The target is ribosome maturation factor RimP from Bacteroidota: MLSKELLKEWVNEVLENTDRFLVDIAIKNDDLILVFLDSDTSLNIDHCVEVSRHIESKLNRDEEDYELRVSSSGLDHPLSLPRQYVKNIGRSIRLELNDGSSHLGKIISADEQQVTIVEIVEKKRNKIKQQETAGELTVAYSDIKEGWPVISFN

The starting antibody Fv, with heavy (HC) and light (LC) chains each numbered sequentially: VH: QVQLQQSGPRLVRPSQTLSLTCAISGDSKPKRRTRRSWIRQSPSRGLEWLGRTSKSSSGLNDYAVSVKSRITVNPDTSRNQFTLQLNSVTPEDTALYYCARTRHSFAFFYLDYWGQGTLVTVSS VL: QSALTQPASVSGSPGQSITISCTGTSSDGVLGYAASWYQQHPDKAPKVLLYDVNKRPSGVSSRFSGSKSGNTASLTISGLQAEDQADYHCSSLLFNGATVFGGGTKLTVL

Predicted complex (target, then binder):
């Protein structure tokens, strides 16, 4: 039987000595394997294809009828690893904490245990919405329920 | 060999639900990497993929962001057919609709057999 | 605004080779290059010509070949014939599993 531990081993065989890393593996009931990757720099489709081919080379396709998807964690996935927070220093993020609070801010530092943001809040003055900084907030990753990258569009 | 035959109305009023059916013949039971998709084509948007089924009826479907709130693609393996339902249609949904068999190969999908197309007009 | 850019039209004479390009234009890191190509004659459904960049399904002429370099995929048609006059669409995958098509290229055989 296919396990997350075995899949992690096979993925890491490809990623060894690169700046690419495994973010998550999900095995959906019966027949779908999802592998999410990220990189300290950039991840392209050829990187995903390389991992996919390696996993496929290990599968007994006569006995295993899985659909395998290898993709970037991208903007549709929450940040789940300290390394991803470090990668995003200088970028805005929305944190949902375990206590139910929600915080928007720009990451100014991150390490293996915690992340620090400068909070941004919206205030209404004279019927005009304004964004203001609300100071620094330091949060241990263990206190974060979900962290989401924020994209600014004009 | 593999053939996809579409059926459904050609005229739908705004705010109603567009419902199309695609029947598959000449196909052995789907194995891994086989899915079923709906695509539409218009002069303003060209080819636009709308959604695809998961492998299993209980699995996760993929839908285009532009229609995700309004669309359902339902497999029906007992009758070798699948359906598209698009709710709350507007004239912008006027298009030539296709169904297609979809295969997964490593990091990509491709559409190896297509239905004949159904021109659907959304108009009062 | 397709994330895949194709020329609007190309033309060639019978017997010549032509190439149609398809470039991923998104900077969001979702797309690399197109991996499949479809031929569409007037009033007909598209037909797959290539998948996985350069693989031909059974029944597709070896006159159709594919390649990639960086974010650009190319379809090459050698020995151009009158029946090759059609629209050609490239396709790839976005981050979220969505399929995307290029805007299409009209090939005229002179």
């Amino acid at each position: 039987m296919l396990s997350k531990e075995l899949l992690k081993e096979w993925v890491n065989e490809v990623l060894e000595n690169t700046d690419r890393f495994l973010v998550d593996i999900a095995i959906k009931n019966d027949d779908l394997i999802l592998v999410f990757l990220d990189s300290d720099t950039s991840l392209n489709i050829d990187h995903c294809v390389e991992v996919s081919r390696h996993i496929e080379s290990k599968l007994n396709r006569d006995e295993e009828d899985y659909e395998l998807r290898v993709s970037s964690s991208g903007l549709d996935h929450p940040l789940s690893l300290p390394r991803q927070y470090v990668k995003n220093i200088g970028r805005s993020i929305r944190l949902e904490l375990n206590d139910g609070s929600s915080h928007l801010g720009k990451i100014i530092s991150a390490d293996e245990q915690q992340v620090t943001i400068v909070e941004i809040v919206e205030k209404k003055r004279n019927k005009i919405k304004q964004q203001e900084t609300a100071g620094e907030l330091t949060v241990a990753y263990s206190d974060i329920k979900e962290g989401w990258p924020v994209i600014s569009f004009n | 060999q593999v053939q996809l035959q579409q059926s459904g109305p050609r005229l739908v009023r705004p705010s109603q639900t567009l419902s199309l059916t695609c029947a598959i013949s000449g196909d052995s039971k789907p194995k891994r990497r086989t899915r079923r998709s709906w695509i539409r084509q218009s002069p303003s948007r060209g080819l636009e993929w709308l959604g695809r089924t998961s492998k299993s009826s209980s699995g996760l479907n993929d839908y285009a962001v532009s229609v995700k709130s309004r669309i359902t693609v339902n497999p029906d393996t007992s009758r070798n057919q699948f359906t598209l339902q698009l709710n709350s249609v507007t004239p912008e949904d006027t298009a030539l609709y296709y169904c297609a068999r979809t295969r997964h190969s490593f990091a990509f999908f491709y559409l190896d057999y297509w239905g004949q197309g159904t021109l659907v007009t959304v108009s009062s | 605004q397709s994330a895949l850019t194709q020329p609007a039209s190309v033309s060639g004479s019978p017997g010549q080779s032509i190439t149609i390009s398809c470039t991923g234009t998104s900077s969001d890191g979702v797309l690399g290059y197109a991996a499949s190509w479809y031929q569409q004659h007037p009033d007909k459904a598209p037909k797959v010509l290539l998948y996985d960049v350069n693989k031909r399904p059974s029944g597709v002429s070896s006159r159709f070949s594919g390649s990639k370099s960086g974010n650009t995929a190319s379809l090459t048609i050698s020995g151009l014939q009158a029946e090759d006059q059609a629209d050609y669409h490239c396709s790839s995958l976005l981050f979220n599993g969505a399929t995307v098509f290029g805007g299409g290229t009209k090939l005229t055989v002179l």

All structures and effects described here come from comparing computational predictions, not from measurements.

## Round 1: Hydroxyls in CDR-H3

HC F106->Y + HC F109->Y added hydroxyls to two rings, the first lying against the target's helical S52, R53 and E56, the second against its R69. Predicted binding improved, and this design became the reference. HC Y109 hydrogen-bonded to target E67 and R69, while HC Y106 kept its packing and gained a backbone hydrogen bond to S52. Tyrosine probably suited this polar surface, though neither mutation was tested alone.

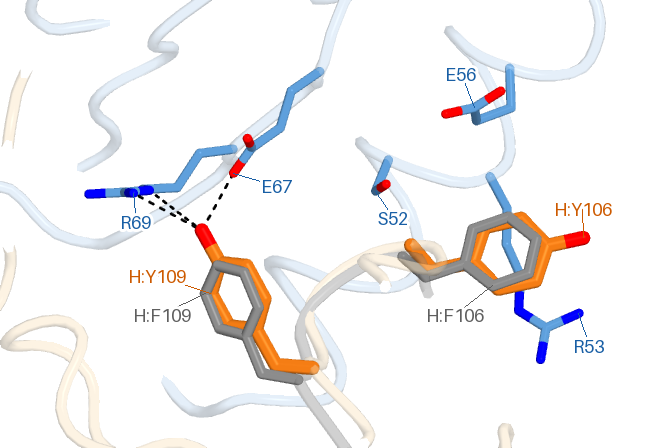
HC F106->Y + HC F109->Y, with old side chains gray, new ones orange, and target S52, R53, E56, E67 and R69 blue. These views use one predicted model apiece and draw its polar contacts as dashes; some don't hold up in repeat predictions, and the text doesn't count them.

## Round 2: Aliphatic light-chain residues

LC Y33->I + LC A34->I + LC F95->L replaced a tyrosine touching target I45 and D46, an idle alanine, and a ring on target L43, N44 and S72. Predicted binding was essentially unchanged, so the reference stayed. The hydrogen bond to D46 vanished, but LC I34 reached target I45 and V49, and LC D52 paired with R53, perhaps compensating.

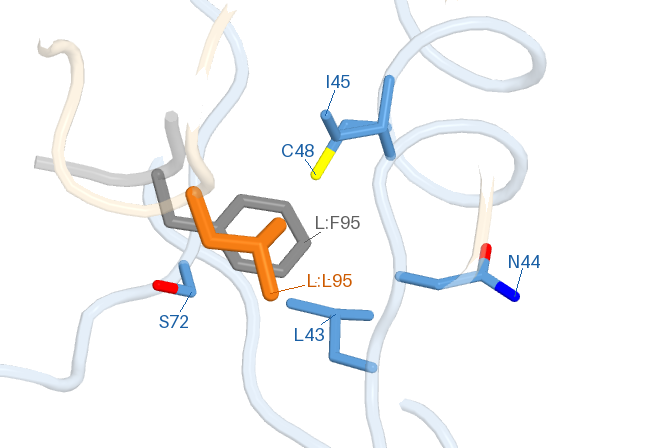
LC F95->L beside target L43, N44, I45, C48 and S72.

## Round 3: Moving an arginine

In HC R33->S + LC S92->R, the old arginine had salt-bridged target D65 and lain against R61, Y66 and E67, while the serine grazed I45. The pair reduced predicted binding. HC S33 still hydrogen-bonded to D65, but LC R92 found no lasting partner. Losing the charge pair may have mattered.

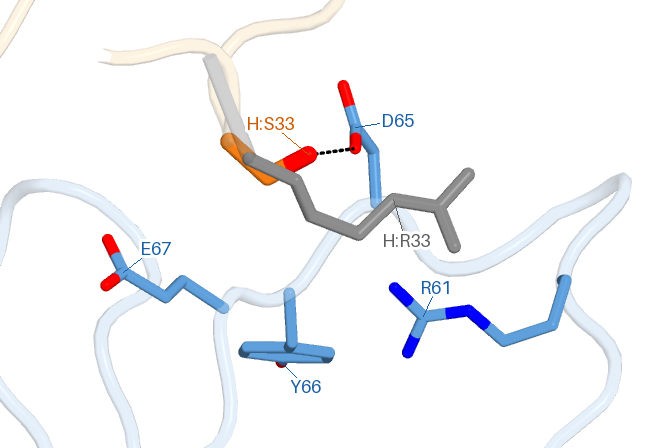
HC R33->S with target R61, D65, Y66 and E67.

## Round 4: Smaller side chains

HC R32->S + HC F108->L + LC F95->L shrank residues touching, respectively, target D31 and D65, I45 and V49, and L43, N44 and S72. Predicted binding was reduced. The complex could not be modelled reliably, leaving no contacts to explain why.

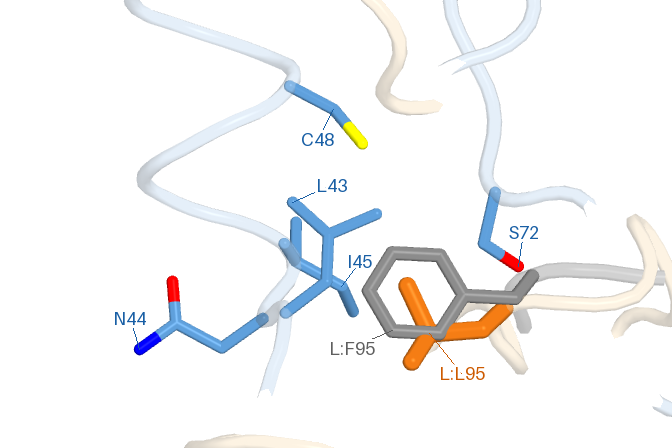
LC F95->L near target L43, N44, I45, C48 and S72.

## Round 5: CDR-H2 and CDR-L1

Next came HC S56->R + HC L60->Y + LC L31->V. The serine had no stable contact, HC L60 rested on target L32, and LC L31 brushed N44 and I45. Predicted binding improved, and all three mutations entered the reference.

HC Y60 spread across target K28, N29 and L32 and made a backbone hydrogen bond to D31. HC R56 approached target D30 and D31, HC R35 gained a salt bridge to D31, and LC V31 lost touch. A broader ring and extra positive charge plausibly suited this acidic turn.

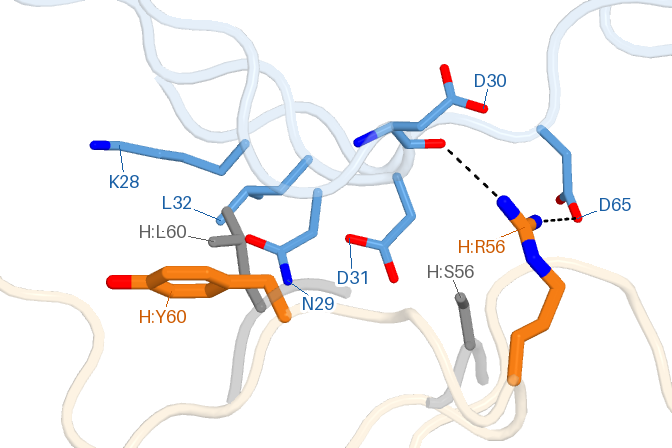
HC L60->Y + HC S56->R with target K28, N29, D30, D31, L32 and D65, the old binder overlaid on the new pose.

## Round 6: Around target E67

HC R35->Y + HC H104->K replaced the arginine bridging target D31 and E67 and a histidine contacting E67 and the L68 backbone. This reduced predicted binding. HC Y35 still touched E67 but could not form salt bridges. HC K104 kept the hydrogen bond to L68 while bringing positive charge near target R69. Either electrostatic change could have hurt.

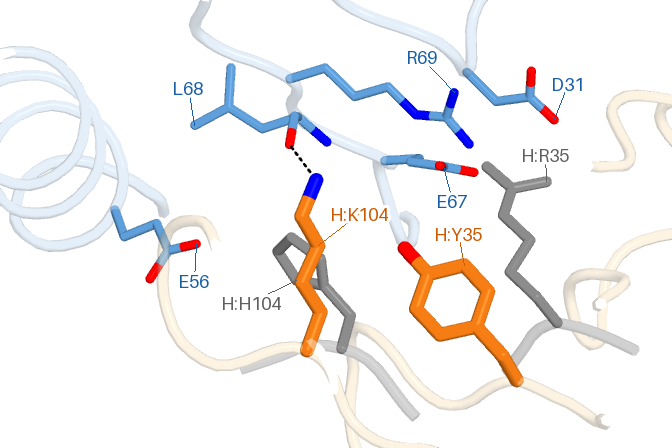
HC R35->Y + HC H104->K among target D31, E56, E67, L68 and R69.

## Round 7: Trading ring and charge

Before HC R32->Y + HC Y60->R + LC G97->A, the arginine touched target D65, the tyrosine covered the turn from K28 to L32, and the glycine skimmed R69. Predicted binding was sharply reduced. The binder shifted, with all three new residues making only glancing contact. The two replaced HC residues may have helped hold it in place.

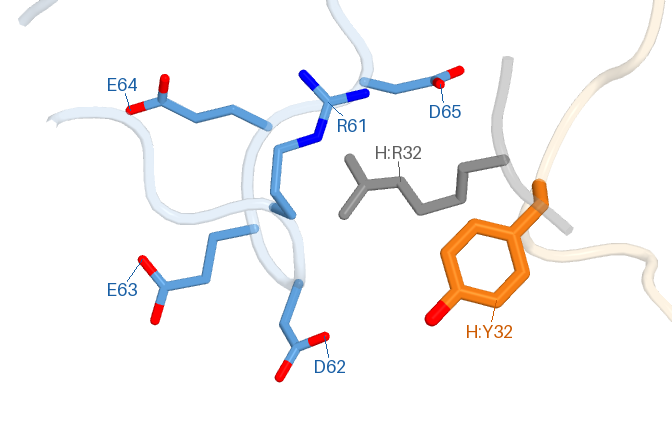
HC R32->Y beside target R61, D62, E63, E64 and D65.

## Round 8: Isoleucines in CDR-H3

HC R32->S + HC S105->I + HC F108->I changed the arginine on target D65, an unengaged serine, and the ring on target I45 and V49. The result was reduced predicted binding. In a shifted pose, HC S32 had no steady partner and HC I108 merely grazed target R53 and E56. Isoleucine may have lacked the shape to cover the hydrophobic patch.

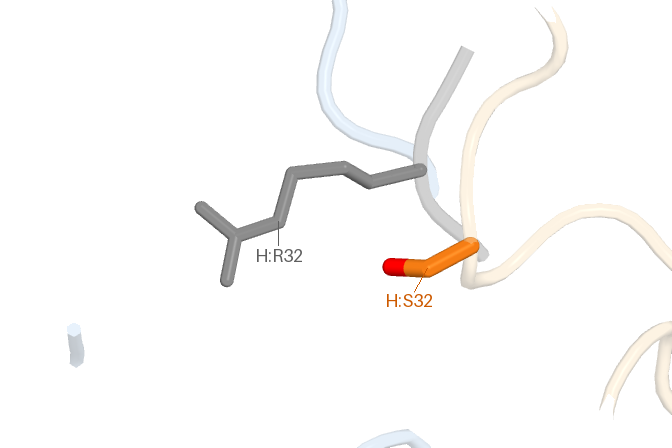
HC R32->S, with the old binder overlaid on the new pose and no target residue close enough to show.

## Round 9: Leucine and aspartate

HC R33->L + HC Y60->D altered the contact with target R61, D65 and Y66, and the ring on the target's K28 to L32 turn. Predicted binding was reduced. HC L33 only skimmed D65, HC D60 only skimmed D30, and neighboring bonds to target N29 and D31 disappeared. Aspartate was probably a poor match for an already acidic turn.

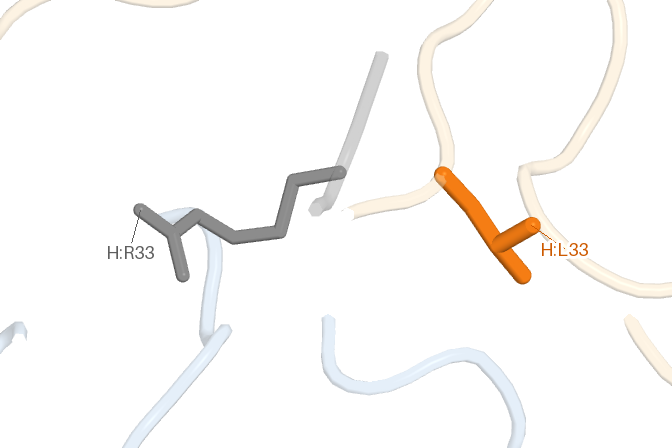
HC R33->L, with the old binder superimposed on the new pose and no target residue within drawing range.

## Round 10: CDR-H1 arginines

HC R32->S + HC R35->Y + LC F95->L removed arginines facing target D65, D31 and E67, plus a ring now on target I45, C48, S71 and S72. Together they reduced predicted binding. HC S32 hydrogen-bonded to D65 and HC Y35 to E67 and R69, while LC L95 disengaged. The new hydrogen bonds apparently did not repay the lost salt bridges and packing.

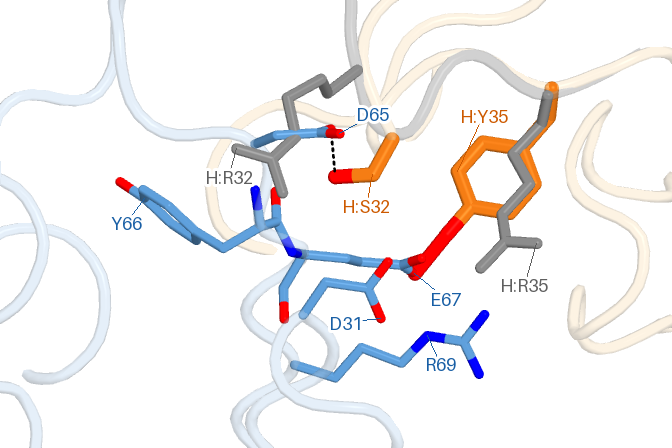
HC R32->S + HC R35->Y with target D31, D65, Y66, E67 and R69, the old binder overlaid on the new pose.

## Round 11: Around target R69

HC Y109->F + LC G97->A removed the hydroxyl bonded to target E67 and R69 and enlarged a glycine near R69. With predicted binding about unchanged, the reference was retained. HC F109 lay against both target residues, and HC R56 gained a salt bridge to D30. The hydroxyl seemed dispensable in this setting.

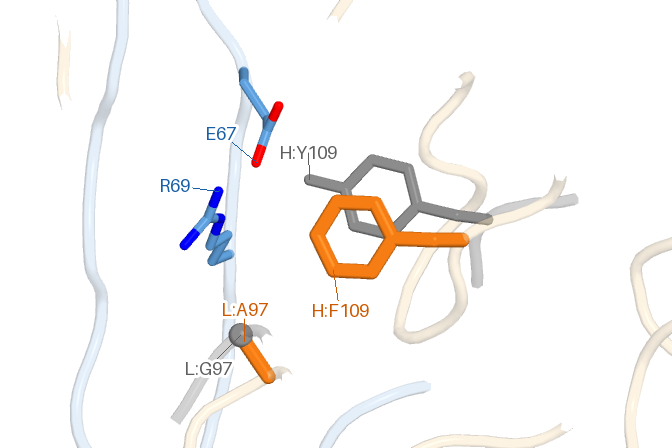
HC Y109->F + LC G97->A beside target E67 and R69.

## Round 12: Across both chains

HC R35->Y + HC G59->L + LC Y33->I replaced the salt-bridge partner of target D31 and E67, a glycine near target N29 and D31, and the tyrosine on target I45 and D46. Predicted binding was greatly reduced. No trustworthy pose emerged, so blaming the removal of polar contacts on both chains remains a guess.

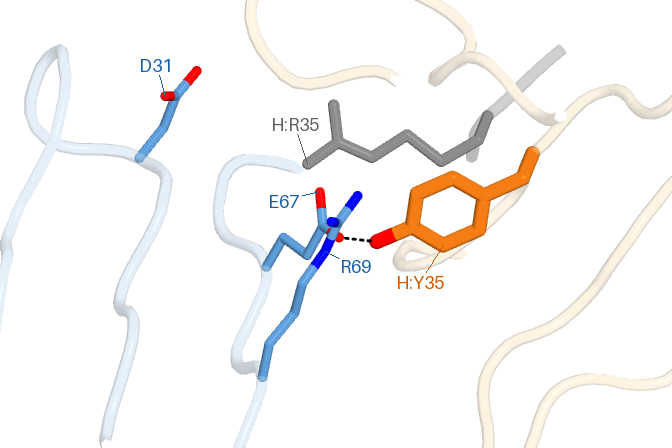
HC R35->Y with target D31, E67 and R69.

## Round 13: Conservative swaps

In HC R56->K + LC A35->V + LC F95->L, the arginine had brushed target D30 and D31, the alanine had no partner, and the ring covered target I45, C48, S71 and S72. The combination reduced predicted binding. HC K56 settled against D31, LC V35 stayed unengaged, and LC L95 made only faint contacts. Looser CDR-L3 packing might have contributed, but it was not isolated.

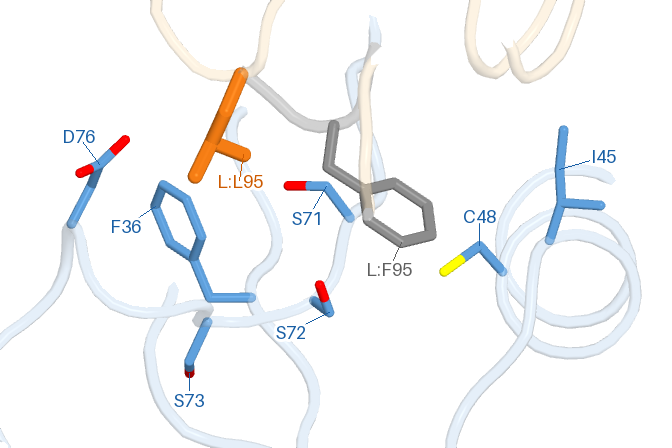
LC F95->L among target F36, I45, C48, S71, S72, S73 and D76.

## Round 14: Asparagines

HC A107->N + LC V53->N changed an alanine on target V49 and a valine without stable target contact. Predicted binding came out reduced. HC N107 hydrogen-bonded to the backbone of target V70, and LC N53 remained unengaged. These contacts do not explain the loss, though burying a polar amide can be costly.

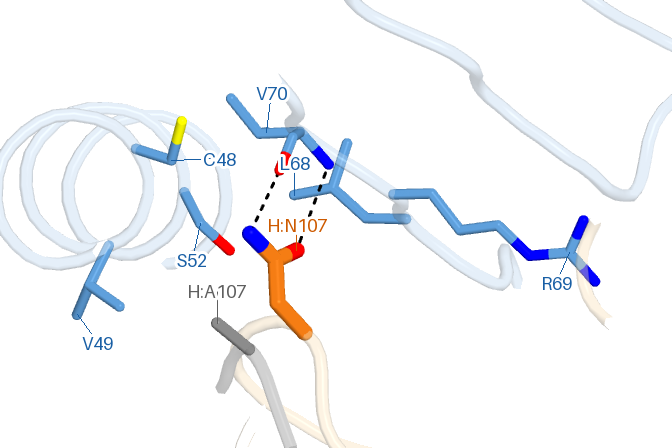
HC A107->N near target C48, V49, S52, L68, R69 and V70.

## Round 15: Each heavy-chain loop

HC R35->Y + HC Y60->L + HC F108->V altered contacts with the target's D31 and E67, its K28 to L32 turn, and its I45 and V49. Predicted binding was reduced. The pose moved, with HC Y35 hydrogen-bonding to E67, HC L60 lying on L32, L34 and R69, and HC V108 out of contact. Lost charge pairing and hydrophobic coverage were both plausible causes.

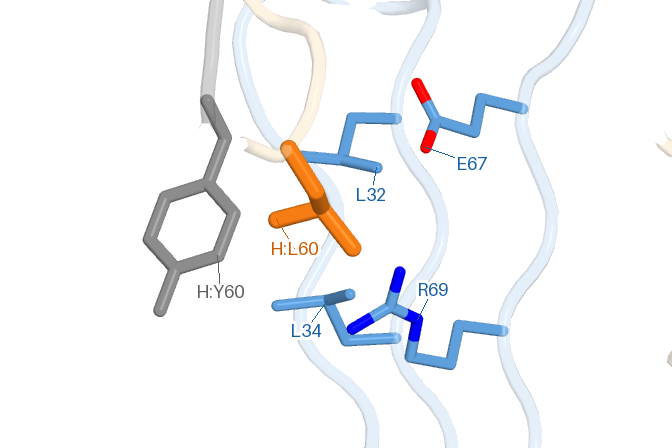
HC Y60->L with target L32, L34, E67 and R69, the old binder overlaid on the new pose.

## Round 16: A stretch of CDR-L3

LC F95->Y + LC N96->S + LC G97->T changed the ring on target I45, C48, S71 and S72 and two residues skimming target R69. Predicted binding improved, making this the reference. LC T97 packed against R69, and HC A107 moved from target V49 to I45. LC Y95 and LC S96 touched the target only lightly, and two HC hydrogen bonds to D31 were lost. Threonine's added surface may have helped, but the contacts explain the gain only partly.

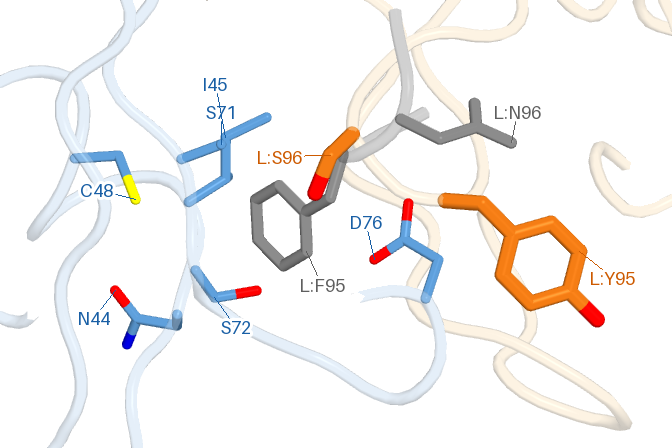
LC F95->Y + LC N96->S beside target N44, I45, C48, S71, S72 and D76.

## Round 17: Redistributing charge

HC R33->M + HC Y109->R + LC S96->L replaced an arginine paired with target D65, the tyrosine bonded to target E67 and R69, and a serine grazing target R69, S71 and S72. Predicted binding was strongly reduced. HC M33 lost the salt bridge, and HC R109 paired with E67 but sat close to the positive R69. These costs probably outweighed LC L96's new packing against target I45, C48 and S71.

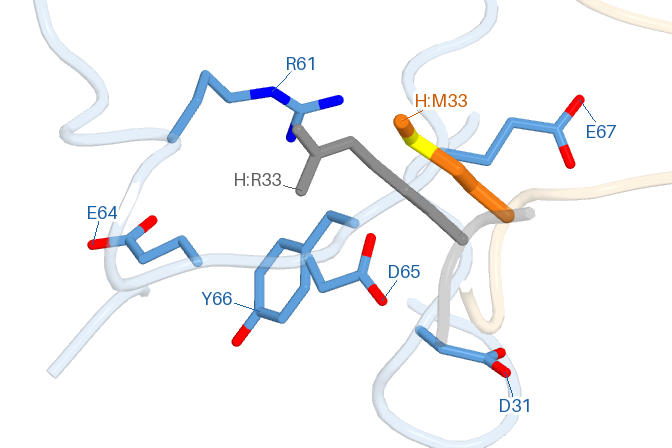
HC R33->M among target D31, R61, E64, D65, Y66 and E67.

## The resulting design

The best design came from round 16: VH: QVQLQQSGPRLVRPSQTLSLTCAISGDSKPKRRTRRSWIRQSPSRGLEWLGRTSKRSSGYNDYAVSVKSRITVNPDTSRNQFTLQLNSVTPEDTALYYCARTRHSYAFYYLDYWGQGTLVTVSS VL: QSALTQPASVSGSPGQSITISCTGTSSDGVVGYAASWYQQHPDKAPKVLLYDVNKRPSGVSSRFSGSKSGNTASLTISGLQAEDQADYHCSSLLYSTATVFGGGTKLTVL

It carried HC S56->R + HC L60->Y + HC F106->Y + HC F109->Y + LC L31->V + LC F95->Y + LC N96->S + LC G97->T. Predicted binding was greatly improved over the start, with moderate confidence in the modelled interface.

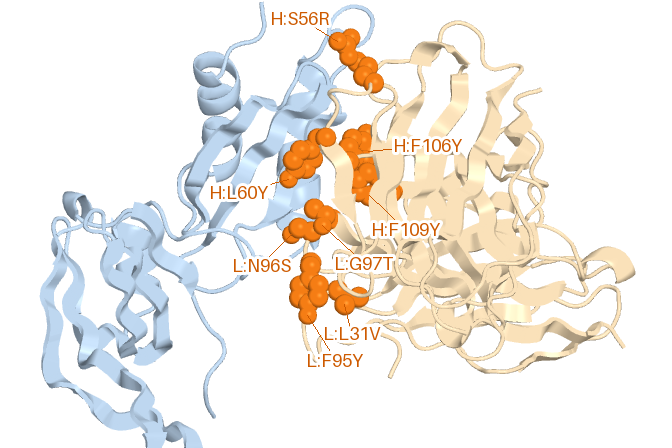
The final complex, with the target pale blue, the binder pale orange and side chains that differ from the start as orange spheres.

## What RimP wants from a binder

Because mutations always came in groups, preferences at single positions are inferences. The predictions favor arginines at HC 32, 33, 35 and 56, facing the target's acidic D30, D31, D65 and E67. Every design that replaced one had reduced predicted binding.

They also favor aromatic rings: tyrosine at HC 60 by target L32, tyrosine at HC 106 along the helix at S52 to E56, and phenylalanine at HC 108 on I45. Either ring served at HC 109, beside target E67 and R69. On the light chain, they favor tyrosine, serine and threonine at LC 95 to 97, with the threonine against R69. LC Y33 covered target I45 and D46, although one combination replaced it without an evident cost.

The predictions argue against stripping positive charge from CDR-H1, shrinking HC F108, putting either charge at HC 60, or placing cations at HC 104 or 109, where reaching target E67 also means approaching R69.